Designing a minibinder for RNA polymerase subunit sigma-70

How can a small helical protein hold on to a surface that mixes greasy side chains, exposed backbone and acidic groups? That is the problem posed by this site on RNA polymerase subunit sigma-70 from Actinomycetes, shown here as what may be a single domain. All structures and effects on binding below are computed predictions, not measurements.

Target sequence: MATRPLISLLHPDVVLHADALAVPKARPVVVRGAQTVAKSATAAASRAQFTGLALVNGLPGLAMLRHGRLCLVLTFTVTDGLITEIDVIGDPARLAALDLAVPEA

Starting binder, 72 residues: NKLTEKDKEEVKEILKTPQFKVLFKIGMKVLGMSKEEAIEEMWKIMNQYLRKHGKPRATLEEFIKLLEEAMN

The binder's helix 2 lies across the target's strands and reaches a target helix, while helix 3 meets the strands and the C-terminal tail. Each trial makes substitutions in the parent, the best binder so far, and is compared with it. The parent stays unless a variant improves on it.

Trial 1. Problem: Is I64L predicted to leave the binder binding better or worse than the parent? Solution: Neither; binding looks about equal. Position 64 sits in the binder's helix 4, where neither isoleucine nor leucine makes lasting contact with the target. Exchanging similar side chains away from the interface plausibly changes little.

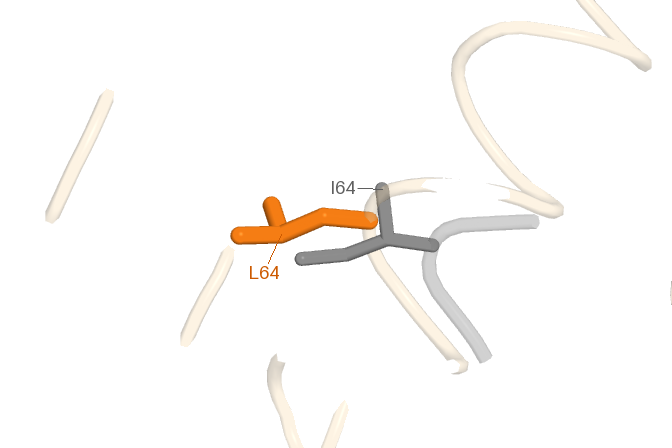
The I64L site, with no target residue near enough to draw; close-ups show old side chains in gray, new ones in orange and target residues in blue. In every panel, a dashed line is a polar contact in that particular model; some don't hold up in repeat predictions, and the text doesn't count them.

Trial 2. Problem: Is Q19M+K52N predicted to enhance binding? Solution: No, binding is essentially unaltered. In helix 2, Met19 extends glutamine's contact with target Pro60 to Leu59 and Val78. In helix 3, Asn52 keeps lysine's hydrogen bond to the target's Leu100 backbone but loses the salt bridge to Asp99. A gain may offset a loss, or neither may matter much.

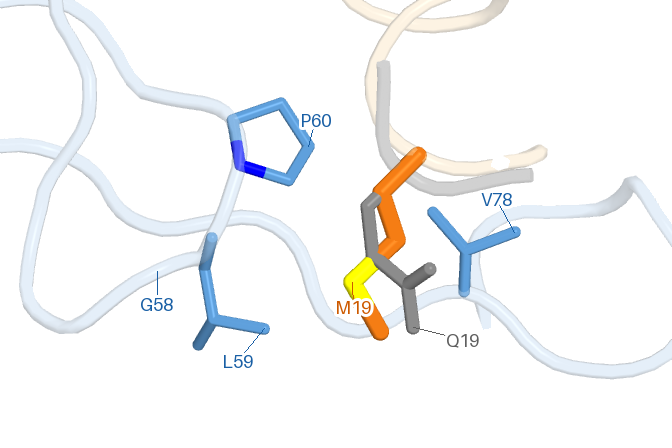
Q19M beside target Leu59, Pro60 and Val78.

Trial 3. Problem: True or false: relative to the parent, I26M would favor binding in the model. Solution: False; binding would be about the same. This helix 2 position keeps target Leu62 and Phe76 while trading Leu53 for Gly61. The patch seems to accept a flexible hydrophobic side chain as readily as a branched one.

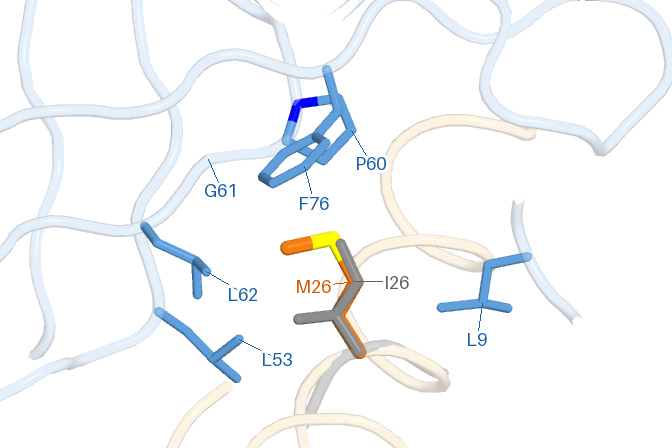
I26M with target Leu53, Gly61, Leu62 and Phe76.

Trial 4. Problem: Should L23M+Q48Y bind better or worse than the parent? Solution: Neither; the predictions are about level. Met23 in helix 2 retains target Leu55 and Pro60 but lets go of Leu53 and Ala54. Tyr48 in helix 3 lies along the tail as glutamine did, hydrogen bonding to the target's Leu100 backbone instead of Val102, while binder Lys52 loses its bond to Leu100. The tail may accept alternative partners.

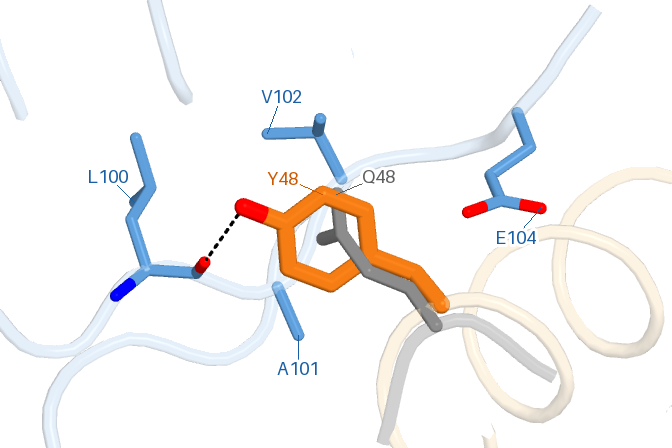
Q48Y beside target Leu100, Ala101, Val102 and Glu104.

Trial 5. Problem: Does the model expect K29I to enhance binding? Solution: No, it expects little change. Lys29 in helix 2 only grazes target Pro5, Ser8 and Leu9, whereas isoleucine settles against Pro5 and Leu9. The chemistry matches, but extra contact at this edge apparently adds little.

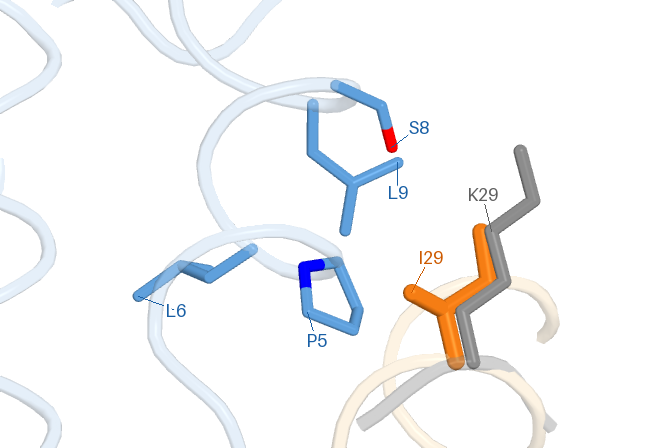
K29I near target Pro5, Ser8 and Leu9.

Trial 6. Problem: True or false: E41F is predicted to favor binding. Solution: False; it comes out about even. Glu41 in helix 3 rests on target Pro103, and phenylalanine also reaches Leu53 and Ala54. However, binder Ile45 loses Leu53, and Ile26 and Gln48 also shed contacts, so the ring may redistribute packing more than add to it.

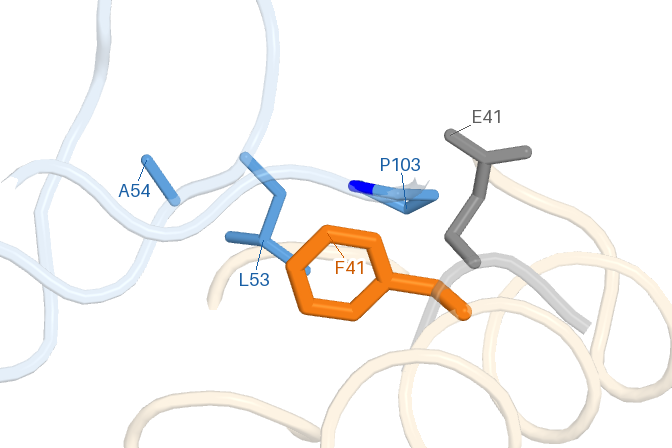
E41F with target Leu53, Ala54 and Pro103.

Trial 7. Problem: Does G27L leave predicted binding better or worse? Solution: Much worse. Gly27 in helix 2 just brushes target Leu53, yet the larger leucine finds no stable target partner. Binder Leu23 and Ile26 lose contacts as residues near the start of the helix gain others. There may be too little room for leucine here.

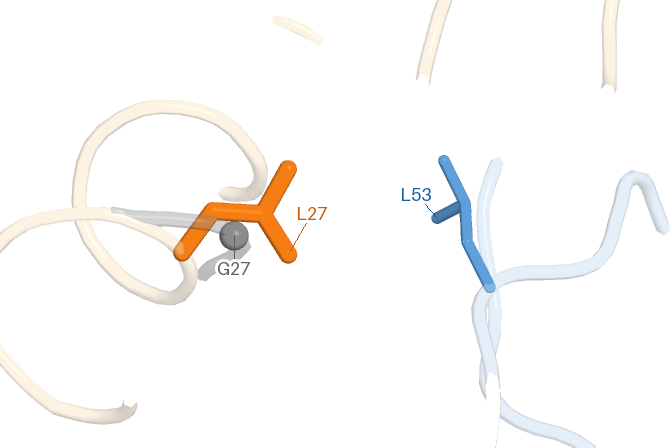
G27L near target Leu53.

Trial 8. Problem: Is I45Q expected to enhance binding? Solution: No, it sharply reduces predicted binding. Ile45 in helix 3 bridges the target's strand residues Leu53 and Leu55 and tail residues Ala101, Val102 and Pro103. Glutamine keeps only Leu53, hydrogen bonding to its backbone, and binder Glu41 and Lys44 lose Pro103. The polar bond seems a poor exchange for that hydrophobic bridge.

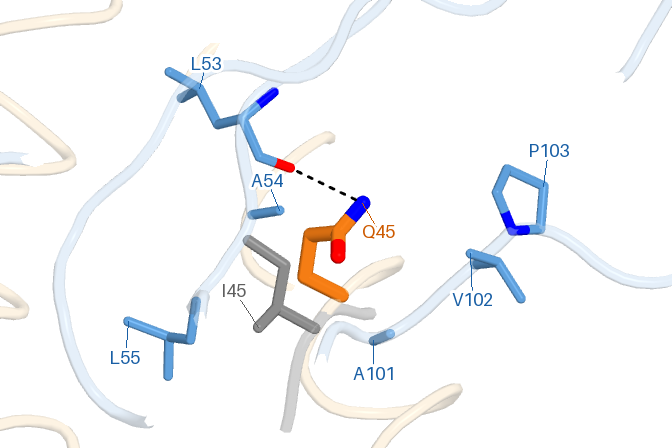
I45Q among target Leu53, Leu55, Ala101, Val102 and Pro103.

Trial 9. Problem: True or false: G27A would favor binding, as modelled. Solution: False; binding would hardly change. Alanine's methyl group in helix 2 reaches target Leu53, which glycine only skims, while the binder's loop residue Met33 loses that contact. Together with trial 7, this suggests room for only a small side chain.

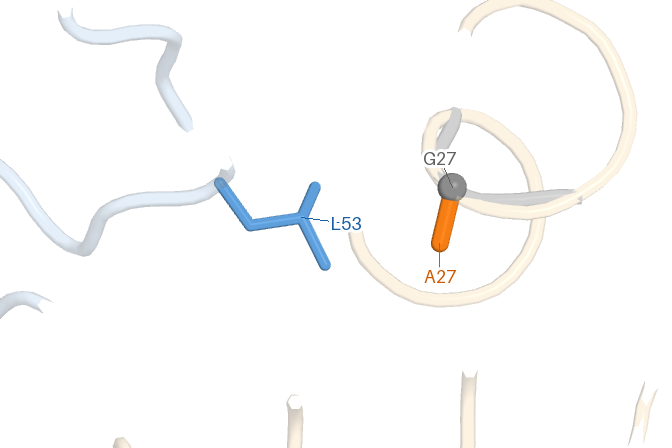
G27A near target Leu53.

Trial 10. Problem: Is K44W+Q48K predicted to bind better or worse than the parent? Solution: Worse. Both positions are in helix 3. Trp44 touches target Pro103 just as lysine did, but Lys48 gives up glutamine's hydrogen bonds to Val102 and Glu104 and only skims the tail. Binder Lys52 also loses its bond to Leu100. A looser hold on the tail is a plausible cause, though neither substitution is tested alone.

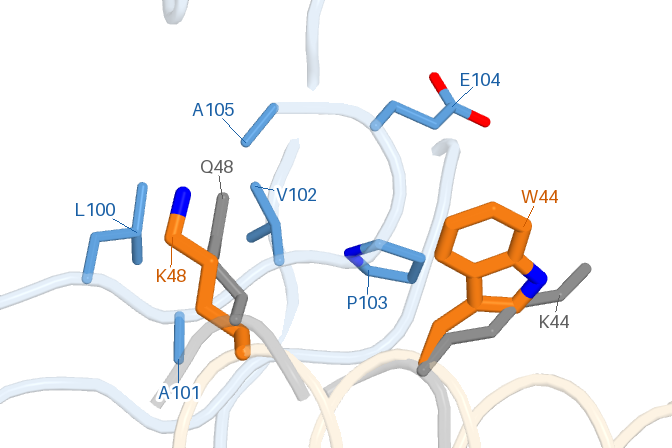
K44W+Q48K along target residues Leu100 to Ala105.

Trial 11. Problem: Does K44R+I45W enhance predicted binding? Solution: No, it reduces it greatly. In the parent, both helix 3 residues meet target Pro103, and Ile45 also reaches the strand. The variant cannot be placed reliably on the target, so its contacts are unknown. Tryptophan may be too bulky between strand and tail, but arginine could contribute.

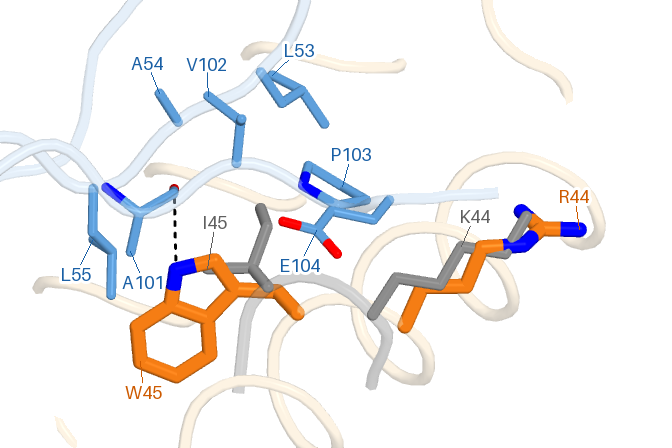
K44R+I45W with target Leu53, Leu55 and Ala101 to Glu104.

Trial 12. Problem: True or false: the model has M42F favoring binding. Solution: True, and this variant becomes the parent. Met42 in helix 3 scarcely reaches target Leu53, whereas phenylalanine lies against both Leu53 and Pro60. The rigid ring probably fills an underused hydrophobic space. Binder Thr17, Pro18 and Phe20 gain contacts while Leu23 and Ile26 lose some, but trial 7 shows the same shift, so that alone cannot explain the improvement.

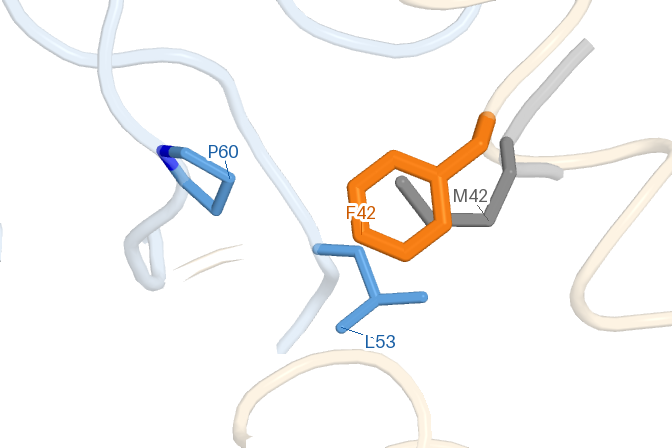
M42F with target Leu53 and Pro60.

Trial 13. Problem: Should L31F+E41K bind better or worse than the parent, which now carries Phe42? Solution: Worse, by prediction. In helix 2, Phe31 trades leucine's contact with target Leu53 for Met1 and Thr51. In helix 3, Lys41 meets Pro103 as glutamate did, despite the reversed charge. The ring may fit poorly, but the two effects cannot be separated.

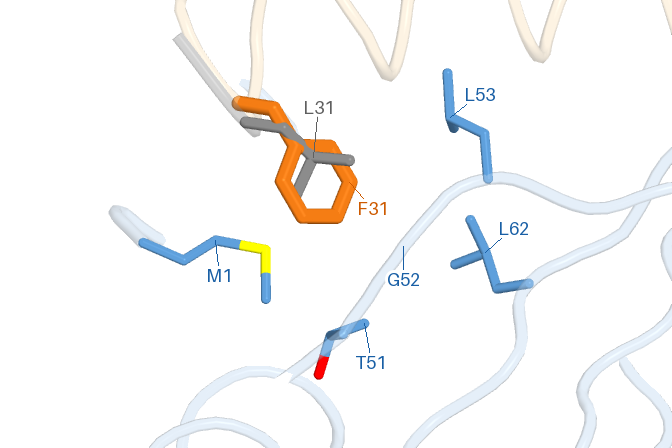
L31F with target Met1, Thr51 and Leu53.

Trial 14. Problem: Is V22L+I45M predicted to enhance binding? Solution: No, it reduces binding markedly. Leu22 in helix 2 keeps valine's partners, target Val78 and Ile83, and adds Leu9. Met45 in helix 3 keeps isoleucine's partners except Ala101. Binder Thr17, Pro18 and Phe20 lose their contacts. Both new residues are hydrophobic, so the trouble may be shape, at either position.

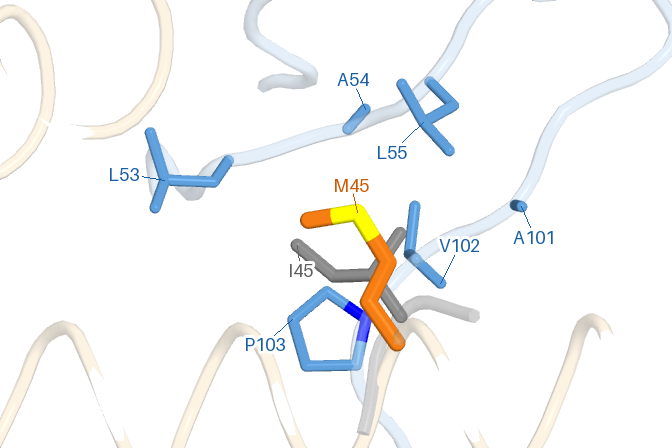
I45M among target Leu53, Leu55, Ala101 and Pro103.

Trial 15. Problem: True or false: P18M+Q19S would favor binding in the model. Solution: False; it would strongly disfavor it. At the start of helix 2, Met18 loses proline's contact with target Val78. Ser19 only brushes Val78, lacking glutamine's contact with Pro60 and hydrogen bond to the Phe76 backbone. Serine is probably too short, and losing proline may also unsettle the helix's first turn.

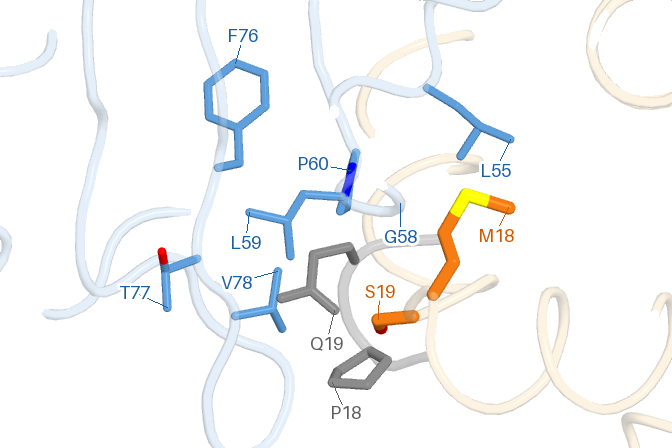
P18M+Q19S near target Pro60, Phe76 and Val78.

Trial 16. Problem: Does I45F+K52E leave computed binding better or worse? Solution: Far worse. In helix 3, Phe45 touches the same target residues as isoleucine, while Glu52 loses lysine's hydrogen bond to the Leu100 backbone. Glutamate cannot donate that bond and may be repelled by target Asp99. The ring may also strain the fit, since binder Thr17, Pro18 and Phe20 lose their contacts.

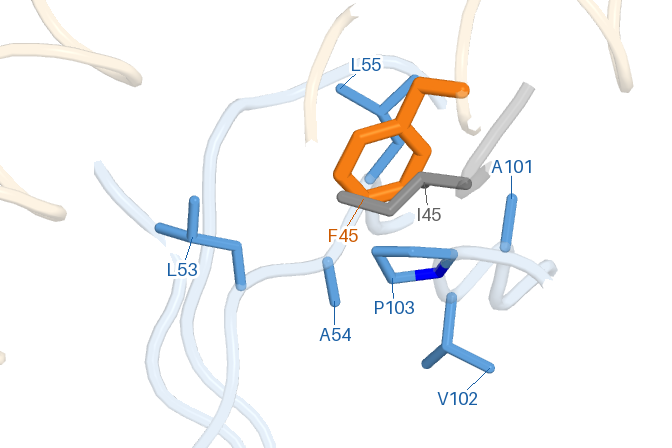
I45F among target Leu53, Leu55, Val102 and Pro103.

Trial 17. Problem: Does the model expect E13K to enhance binding? Solution: No, it predicts weaker binding. Neither glutamate nor lysine at this helix 1 position holds a contact with the target, although binder Thr17 loses target Leu59. The charge reversal may act indirectly, but the contacts offer no clear explanation.

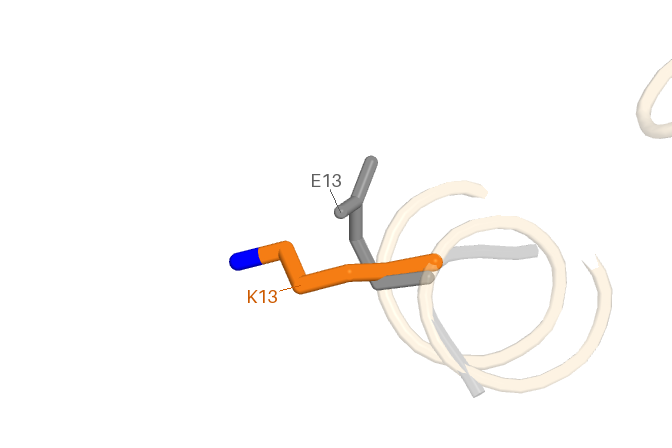
The E13K site, with no target residue near enough to draw.

Trial 18. Problem: True or false: T17S+E41K is predicted to favor binding. Solution: True, and both substitutions pass into the parent. In the loop before helix 2, Ser17 only skims target Leu59 and Pro60, where threonine rested against Leu59. Lys41 in helix 3 leaves Pro103 and grazes Leu53. Binder Gln19 picks up Leu59 and Ile26 regains Leu62, though other contacts disappear. Helix 2 may sit better, or lysine may suit the acidic tail. E41K also appears in the weaker trial 13 variant, and neither substitution can claim the credit alone.

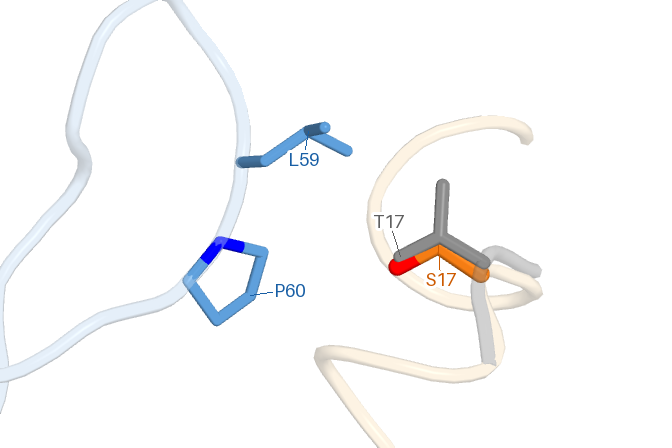
T17S beside target Leu59 and Pro60.

Trial 19. Problem: Is I26K+M46S predicted to bind better or worse than the parent? Solution: Much worse. Lys26 in helix 2 abandons isoleucine's partners, target Leu62 and Phe76, for Leu9. Ser46 in helix 3 hardly reaches Leu55, which methionine covered, and binder Leu23 loses much of its strand contact. A charge and a short polar group probably both suit this greasy surface poorly.

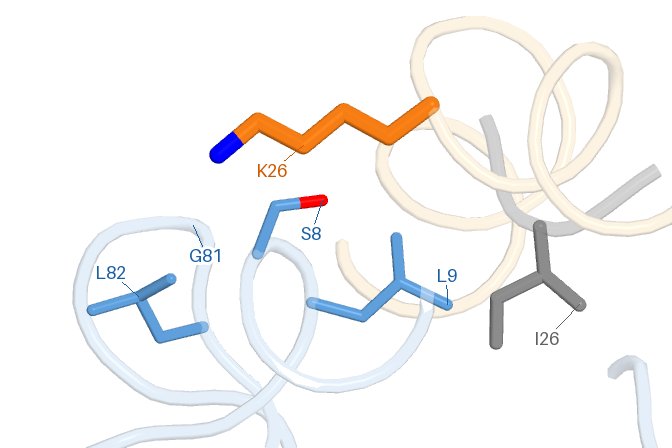
I26K with target Ser8, Leu9, Gly81 and Leu82, the old binder overlaid on the new pose.

The best design overall comes from trial 18 and carries T17S+E41K+M42F. Its interface is modelled with confidence, and it is predicted to bind far better than the starting binder.

Final binder: NKLTEKDKEEVKEILKSPQFKVLFKIGMKVLGMSKEEAIEKFWKIMNQYLRKHGKPRATLEEFIKLLEEAMN

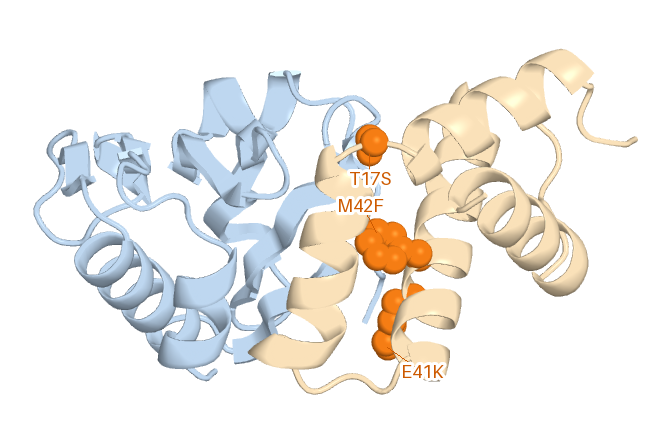
The final complex, with the target pale blue, the binder pale orange and side chains that differ from the start as orange spheres.

What does this target want? The predictions favor hydrophobic coverage of its strands: binder Phe42 against Leu53 and Pro60, Leu23 and Ile26 against Leu62 and Phe76, Val22 against Val78 and Ile83, and Met46 against Leu55. Phe42 is the only improvement traced to one substitution, and methionine serves about equally at 26. Isoleucine is preferred at 45, between strand and tail, where every variant tried fares much worse, although only glutamine is tested alone.

Around this core, the predictions favor keeping Pro18 and Gln19 together, Ser17 paired with Lys41, and side chains at 48 and 52 that hydrogen bond to the tail's backbone. They favor glycine or alanine at 27 and argue against bulk there, lysine at 13, and polar replacements in the hydrophobic core. Added greasy contact at 29 or 41 brings no predicted gain, so a hydrophobic side chain seems to help only where it fills space without displacing its neighbors.